# Designing an antibody against a RelE/ParE family toxin

How can one binder satisfy a surface that is both oily and charged? This site, on a bacterial RelE/ParE family toxin from a type II toxin-antitoxin system, posed that problem. Its helices and strand residues offered hydrophobic side chains, with basic and acidic groups close by. The binder was an antibody Fv.

Target sequence: MERFDAVNKSVIFHKRAAEVIRAFSKAVRTDIGELLFDLQRGESIGMPAAGPMPTIAAGAYELRVKDADGIYRVFYYLKSAEGILVFHAFVKKT

Starting antibody: VH: QVQLQQPGTELVNPGASLKMSCKTSGYFFELSTLHWVKQTPGQGLEWIGAIEIFPGETSYSQKFKGKATLTTDTSSSTAYMQLSSLTSEDSAVYYCAREKNDSLYYWGQGTSVTVSS VL: QIVLTQSPSSLAVSVGEKVTLSCKSSQSLLNEKDKKNYLAWYQQKSGRSPKLLLHWASTRASGVPDRFTGSGSGTDFTLTISSVKAEDLAVYYCQQSVSEPLTFGGGTKLEIK

Computed backbone of the complex, before any changes:
């Protein structure tokens, strides 16, 4: 059985998550973007960069990116009706 | 793989404006930063400016303020640079490049612009 | 703005020789927060776009051969080619990204005898 190559999934940002991500540095946004591109192509991202977060919500996942200031956590639904829905983000400073 | 595609050559009249494209693929366009660089035999490599797409922030070298305007179209993953009021001094090769690791990591092949009389 | 001065402006060497290229900055390129030097090296062959060799002064970009090494900190930086190949004929540029405007050195032209 041969499948047609999938069109990349859309990524949609909730307004509040977008506002938080805009405040991240260029370097952090670039790293998040590389992980989101992998998700758009249907690739799995393993720990510690990504993983399920059922304690946040059923079907929720988390991306993690680090820099000198801390750990940036980005939360998303992988299988929402609109594609990949990024609904929350924050930095945990270290 | 990351690709930045630019038109190869542009021949334009003095005083005109030119909008050149940088069509990208192989990465998440919206969370990237794109730079534009001018190259001439006498001036070498000169940074024109950058656009951080998601915040929509642009920055320009002082020399190119009023000369260059950077825009994007996220639906087509394309960055644009418009050069205004062209003169022979604007004849050069213009590159777009994607920032990664605090450097210009991926480069387009460049657009050679010739401003003729 | 930060001025980068490269030396020599040109040189010619035989295949197999070691080459050392200098880049000196008018200001420190060290970012104290992450302890990285925001200096990049590029190779440009005739008729082609620049290609990133090194970022953060000494980190090789993907696919760059290990004969290319970078060293230095603060204001003085060096690109070393341990055993030059014919294909290394190019102009080499350094570039700083510690502050805007980003600036490039004037380049070093490497010729092969």
């Amino acid at each position: 059985m041969e499948r047609f190559d999938a069109v990349n999934k859309s990524v949609i940002f909730h307004k509040r998550a977008a506002e938080v991500i805009r405040a991240f540095s260029k370097a952090v946004r670039t790293d998040i973007g590389e992980l989101l591109f992998d998700l758009q192509r249907g690739e799995s991202i393993g720990m510690p960069a990504a993983g399920p977060m059922p304690t946040i919500a059923a079907g929720a996942y988390e991306l993690r990116v680090k820099d000198a200031d801390g750990i940036y956590r980005v939360f998303y639904y992988l299988k929402s009706a609109e594609g990949i829905l990024v609904f929350h983000a924050f930095v945990k400073k270290t | 793989q990351v690709q930045l595609q630019q038109p190869g050559t542009e021949l334009v009249n003095p005083g005109a404006s030119l909008k050149m494209s940088c069509k990208t693929s192989g990465y998440f366009f919206e969370l990237s930063t794109l730079h534009w660089v001018k190259q001439t035999p006498g001036q070498g490599l000169e940074w024109i400016g950058a656009i951080e797409i998601f915040p929509g922030e642009t920055s320009y070298s002082q020399k190119f303020k009023g000369k260059a305007t950077l825009t994007t179209d996220t639906s087509s993953s394309t960055a644009y640079m418009q050069l205004s009021s062209l003169t022979s001094e604007d004849s050069a090769v213009y590159y777009c490049a994607r920032e990664k690791n605090d450097s210009l990591y991926y480069w387009g092949q460049g657009t050679s612009v010739t401003v003729s009389s | 703005q930060i001025v980068l001065t490269q030396s020599p402006s040109s040189l010619a060497v035989s295949v197999g020789e070691k080459v050392t290229l200098s880049c000196k900055s008018s200001q420190s390129l060290l970012n104290e927060k992450d302890k990285k030097n925001y200096l990049a090296w590029y190779q440009q062959k005739s008729g082609r776009s620049p290609k990133l060799l090194l970022h953060w002064a000494s980190t090789r970009a993907s696919g760059v051969p290990d004969r290319f090494t970078g060293s230095g900190s603060g204001t003085d930086f060096t690109l070393t080619i341990s055993s030059v190949k014919a294909e290394d004929l190019a102009v080499y540029y350094c570039q700083q990204s510690v502050s805007e405007p980003l600036t490039f050195g004037g380049g070093t032209k490497l010729e092969i005898k």

Antibody residues carry HC (heavy chain) or LC (light chain) and are numbered sequentially along each chain; residues without a prefix belong to the target. All structures and changes in binding described here were computed, and none was measured. Each design was compared with the baseline, the best design up to that point.

## HC F28T

HC Phe28, in CDR-H1, lay against Val11, Phe13, Gly33 and Gln40 before it became threonine. The design was predicted to bind far worse. No reliable pose emerged, but a small, polar side chain probably could not cover the largely nonpolar surface that the ring had occupied.

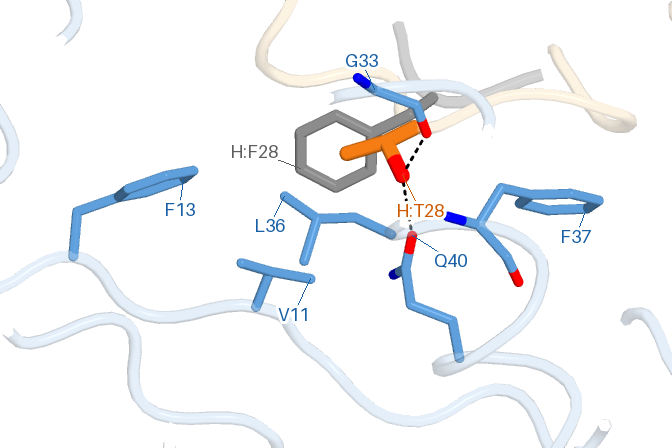
HC F28T near Val11, Phe13, Gly33 and Gln40, with the old side chain gray, the new one orange and target residues blue. Dashes in these pictures mark polar contacts in a single prediction; the description keeps to bonds found in a majority of the models.

## HC P55D

Aspartate replaced HC Pro55, a CDR-H2 residue resting on Arg29. Computed binding went down, and the model could not place the antibody with confidence. An acid beside an arginine looks attractive, but proline's packing and its restraint on the loop may have been worth more.

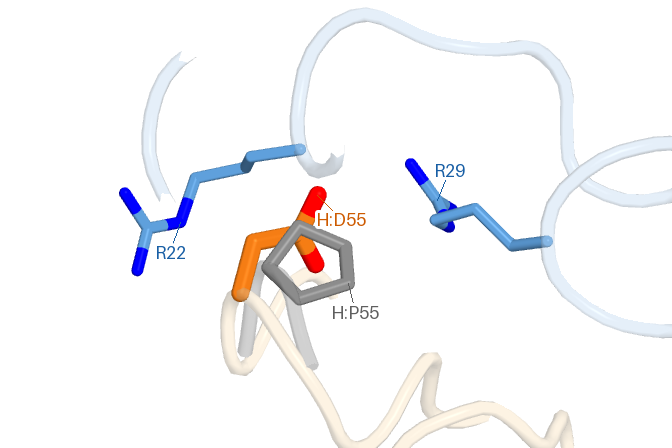
HC P55D with target Arg22 and Arg29.

## HC F54R

HC Phe54 in CDR-H2, nestled among Phe13, Ala18, Ile21 and Arg22, was changed to arginine. The predicted effect was strongly negative. The resulting pose was uncertain, though burying a positive charge among hydrophobic groups, beside Arg22, would be expected to cost a great deal.

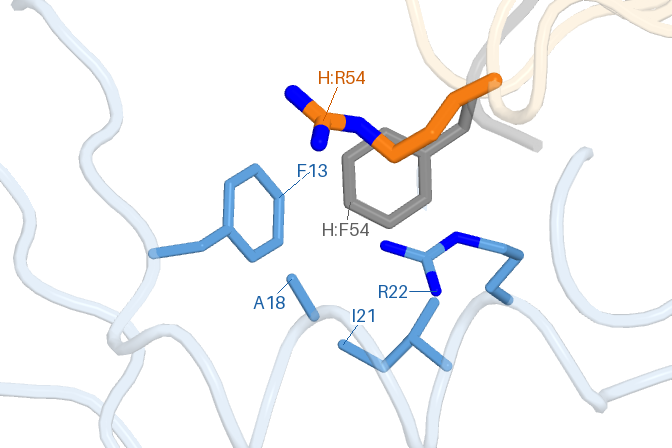
HC F54R with target Phe13, Ala18, Ile21 and Arg22.

## HC L31G

This mutation removed the side chain of HC Leu31, which packed from CDR-H1 against Arg29, Ile32 and Gly33. The design came out far behind in the prediction, with no dependable pose. Leucine's shape probably matched this stretch of helix, whereas glycine would leave a gap and loosen the loop.

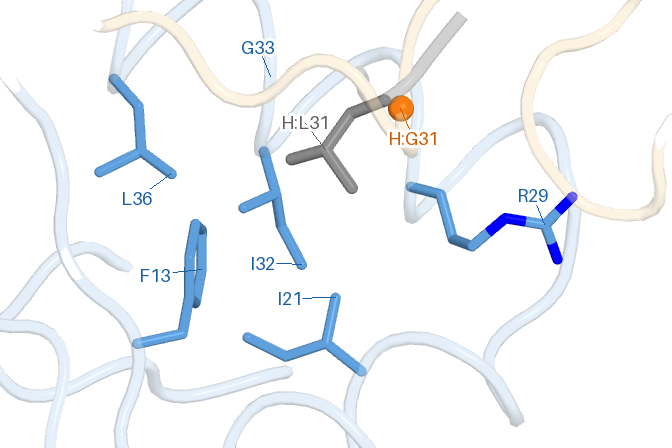
HC L31G near target Arg29, Ile32 and Gly33.

## HC G26V

HC Gly26 in CDR-H1 only grazed Phe37, and valine was put in its place. The mutation was predicted to weaken binding greatly, and the binding geometry became uncertain. So faint a contact explained little; the loop may have needed a backbone conformation that glycine adopts easily and valine does not.

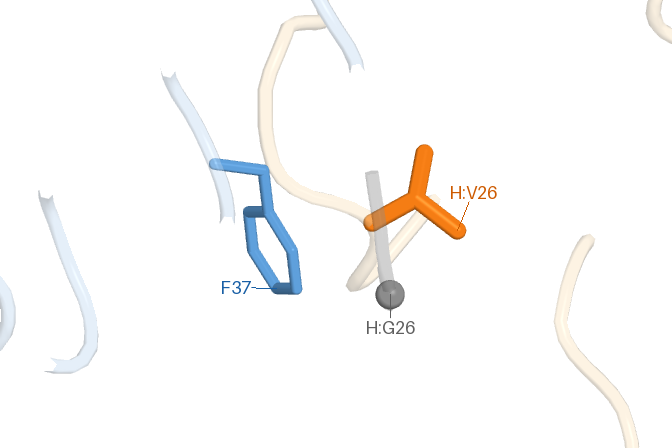
HC G26V, laid onto the earlier design's pose, with target Phe37.

## HC E99P

Proline replaced HC Glu99 in CDR-H3, which lay along Lys26 and formed a salt bridge with it. Computed binding fell steeply, and no trustworthy pose was found. Proline cannot pair with a charge and also restricts the backbone, so either effect could have been responsible.

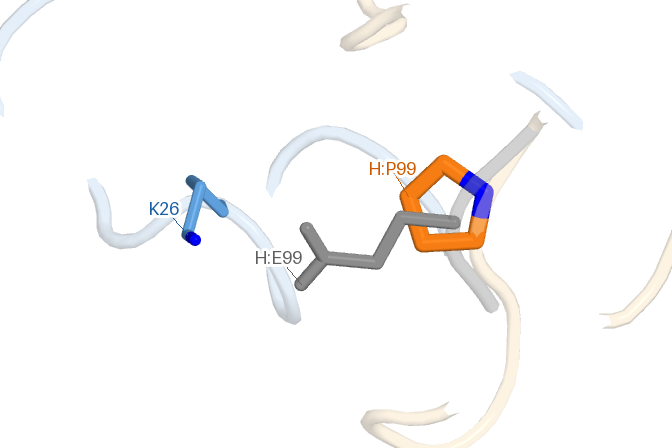
HC E99P, laid onto the earlier design's pose, with target Lys26.

## HC D102E

HC Asp102 in CDR-H3, which had no lasting target contact, was lengthened to glutamate. This design was predicted to bind better and became the baseline. HC Glu102 just brushed Ala27, while HC Phe54 gained packing against Arg29. The extra methylene kept the charge and added reach, perhaps letting the interface settle more snugly.

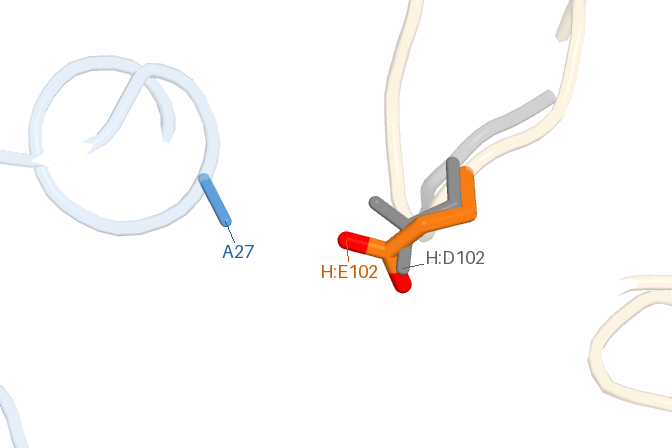
HC D102E with target Ala27.

## LC K35Q

LC Lys35 in CDR-L1 made no regular contact with the toxin and was exchanged for glutamine. Predicted binding was essentially unchanged, so the baseline stayed. Glutamine also stood clear of the target, suggesting that this charge mattered little.

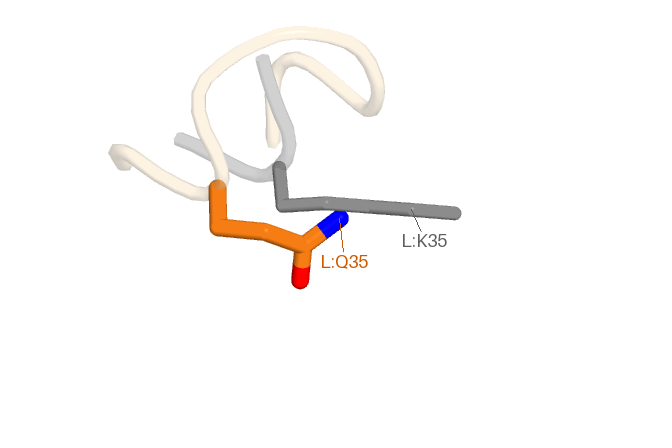
Close-up of LC K35Q, with no target residue near enough to draw.

## HC S103A

Alanine replaced HC Ser103, a CDR-H3 residue without a stable target contact. The predicted effect was positive, and the mutation joined HC D102E in the baseline. Alanine did not engage the toxin either, so contacts could not explain the gain. Losing the hydroxyl may have favored the loop's bound shape.

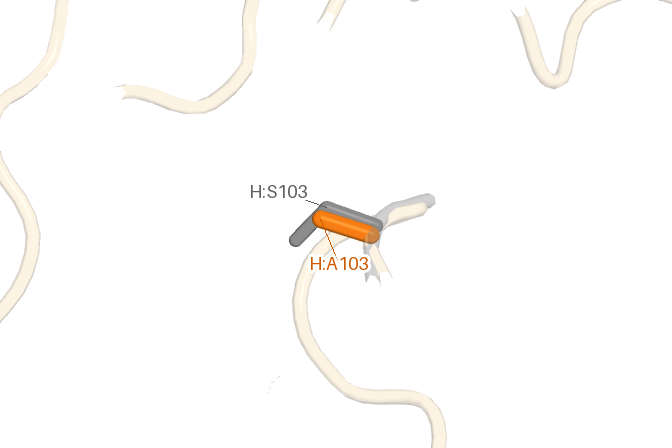
Close-up of HC S103A, with no target residue in range.

## HC I53V

HC Ile53 in CDR-H2, itself making no steady contact with the toxin, was shortened to valine. The design came out behind in the prediction. Valine made no contact either, but its neighbors shifted. HC Phe54 moved its backbone hydrogen bond from Arg22 to Arg29 and stopped packing on Arg29, HC Pro55 switched from Arg29 to Arg22, and HC Phe28 picked up Leu36. Isoleucine had probably supported the loop in a better arrangement.

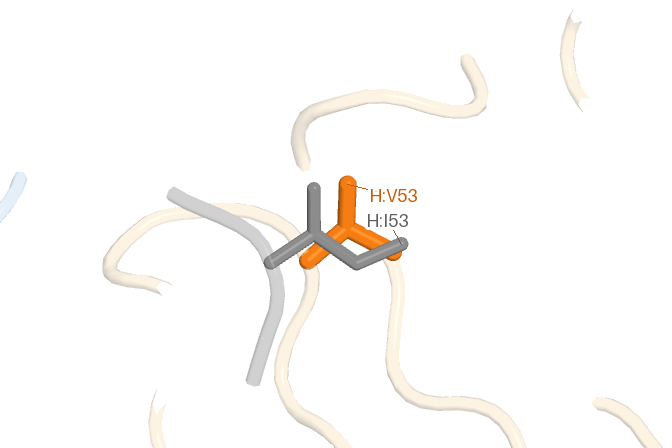
Close-up of HC I53V, with no target residue close enough to show.

## HC F28V

HC Phe28, still against Val11, Phe13, Gly33 and Gln40, was now changed to valine. The mutation was predicted to weaken binding. Valine kept Val11 and Phe13 and reached Leu36, but lost Gly33 and Gln40. HC Tyr27 gained packing on Gly33 and Glu34 and a hydrogen bond to the Thr30 backbone, while LC Lys33 lost its salt bridge to Asp69. Together with the threonine result, this suggested that the position needed bulk as well as hydrophobicity.

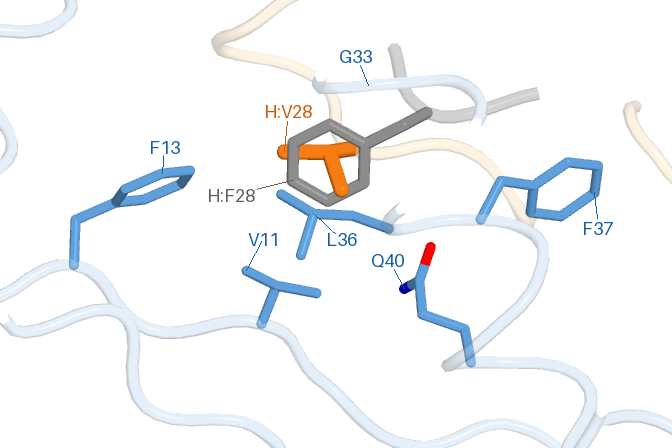
HC F28V near target Val11, Phe13, Gly33, Leu36 and Gln40.

## HC T33Q

Glutamine replaced HC Thr33 in CDR-H1, which touched Lys26 only lightly in the baseline. Computed binding dropped sharply. Yet glutamine packed on Lys26 and hydrogen-bonded to its backbone and to Thr30. Meanwhile HC Phe28, HC Phe54 and HC Pro55 shifted as they had with HC I53V. The longer side chain may have won its hydrogen bonds at the expense of the CDR-H2 fit.

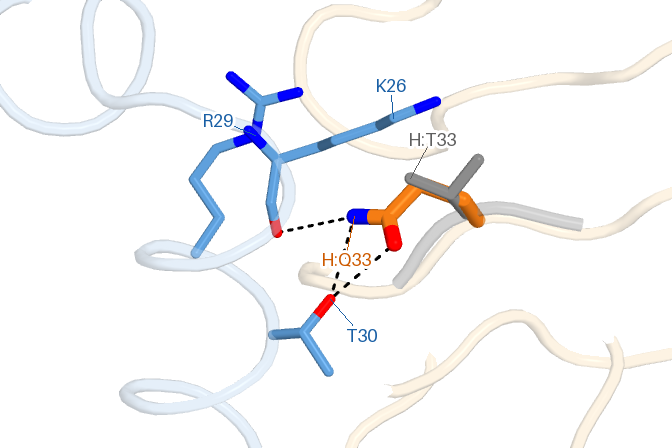
HC T33Q with target Lys26, Arg29 and Thr30.

## HC E57K

This mutation reversed the charge of HC Glu57, a CDR-H2 residue with no persistent target contact. The design came out ahead in the prediction and became the baseline, retaining HC D102E/S103A. Lysine formed no steady contact, leaving the cause unclear. Longer-range electrostatics or a change within the loop may have contributed.

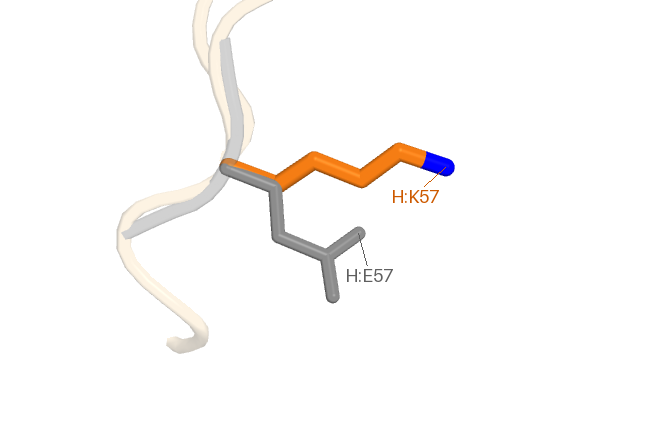
Close-up of HC E57K, with no target residue near enough to draw.

## HC L31I

HC Leu31, packed against Arg29, Ile32 and Gly33, was swapped for its isomer isoleucine. The design was predicted to bind much worse and had no well-defined pose. Isoleucine has the same size but branches nearer the backbone. Since glycine had also fared badly, leucine's particular shape seemed to matter.

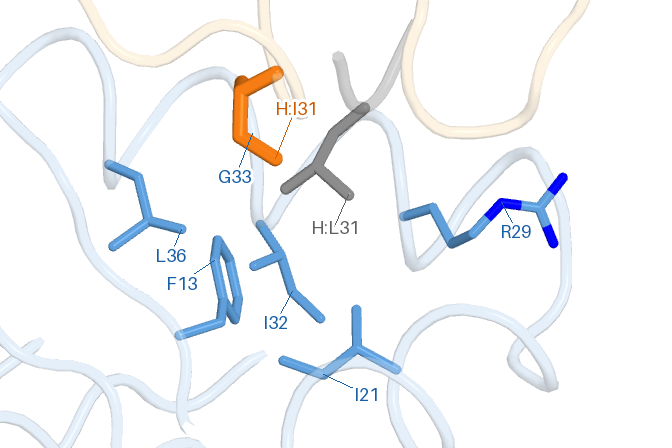
HC L31I near target Arg29, Ile32 and Gly33.

## HC L34M

Methionine replaced HC Leu34 in CDR-H1, which had no sustained contact with the toxin. Computed binding stayed about level, and the mutation was not kept. Methionine likewise stayed off the target and probably filled much the same space within the antibody.

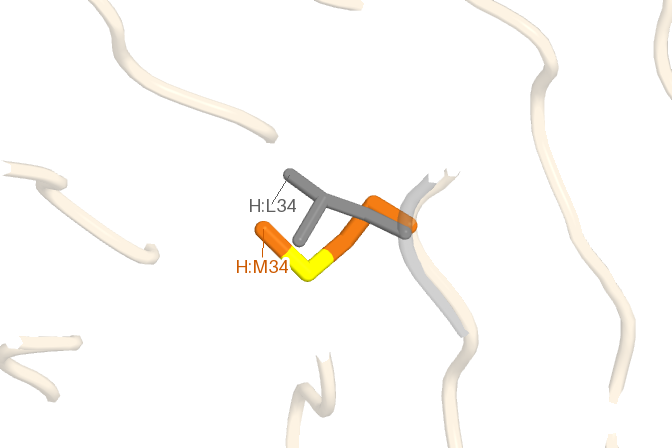
Close-up of HC L34M, with no target residue in range.

## LC K36R

LC Lys36 in CDR-L1, also lacking a steady target contact, became arginine. The predicted effect was neutral, and the baseline stood. Arginine preserved the charge and found no partner on the toxin.

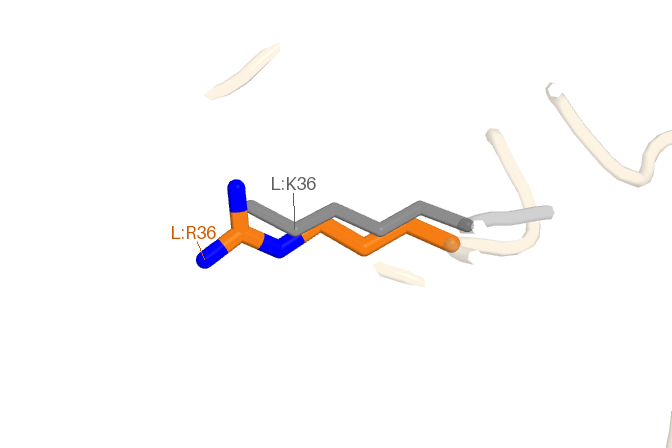
Close-up of LC K36R, with no target residue close enough to show.

## The resulting antibody

The best design carried HC E57K/D102E/S103A. It was predicted to bind far better than the starting antibody, with a confidently modelled interface.

Final antibody: VH: QVQLQQPGTELVNPGASLKMSCKTSGYFFELSTLHWVKQTPGQGLEWIGAIEIFPGKTSYSQKFKGKATLTTDTSSSTAYMQLSSLTSEDSAVYYCAREKNEALYYWGQGTSVTVSS VL: QIVLTQSPSSLAVSVGEKVTLSCKSSQSLLNEKDKKNYLAWYQQKSGRSPKLLLHWASTRASGVPDRFTGSGSGTDFTLTISSVKAEDLAVYYCQQSVSEPLTFGGGTKLEIK

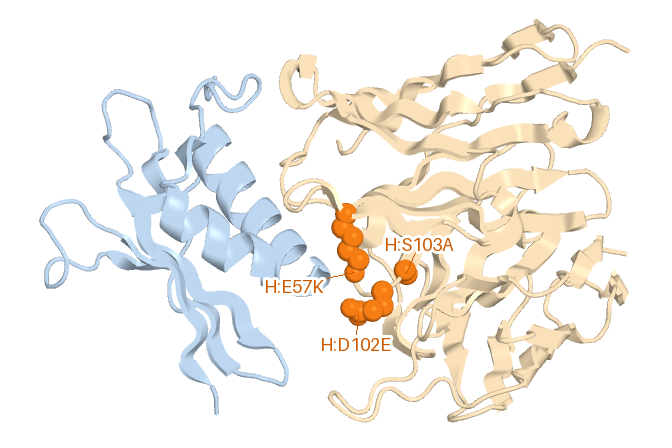
The final complex, with the target pale blue, the antibody pale orange and the side chains changed by HC E57K/D102E/S103A as orange spheres.

## What this target wants

The predictions favored large hydrophobic side chains at the core: HC Phe28 over Val11 and Phe13, HC Phe54 among Phe13, Ala18 and Ile21, and specifically leucine at HC 31 against Ile32. HC Pro55 added packing on Arg29.

Around that core, the model paired opposite charges: HC Glu99 with Lys26, HC Glu52 with Arg29, HC Arg98 and HC Lys100 with Glu34, and LC Lys33 with Asp69. Of these antibody residues, only HC Glu99 was tested by mutation.

The predictions argued against shrinking, rebranching or charging the core residues, enlarging HC Thr33, and disturbing likely loop supports such as HC Gly26 and HC Ile53. They favored keeping these in place and tuning the periphery, with lysine at HC 57, glutamate at HC 102 and alanine at HC 103.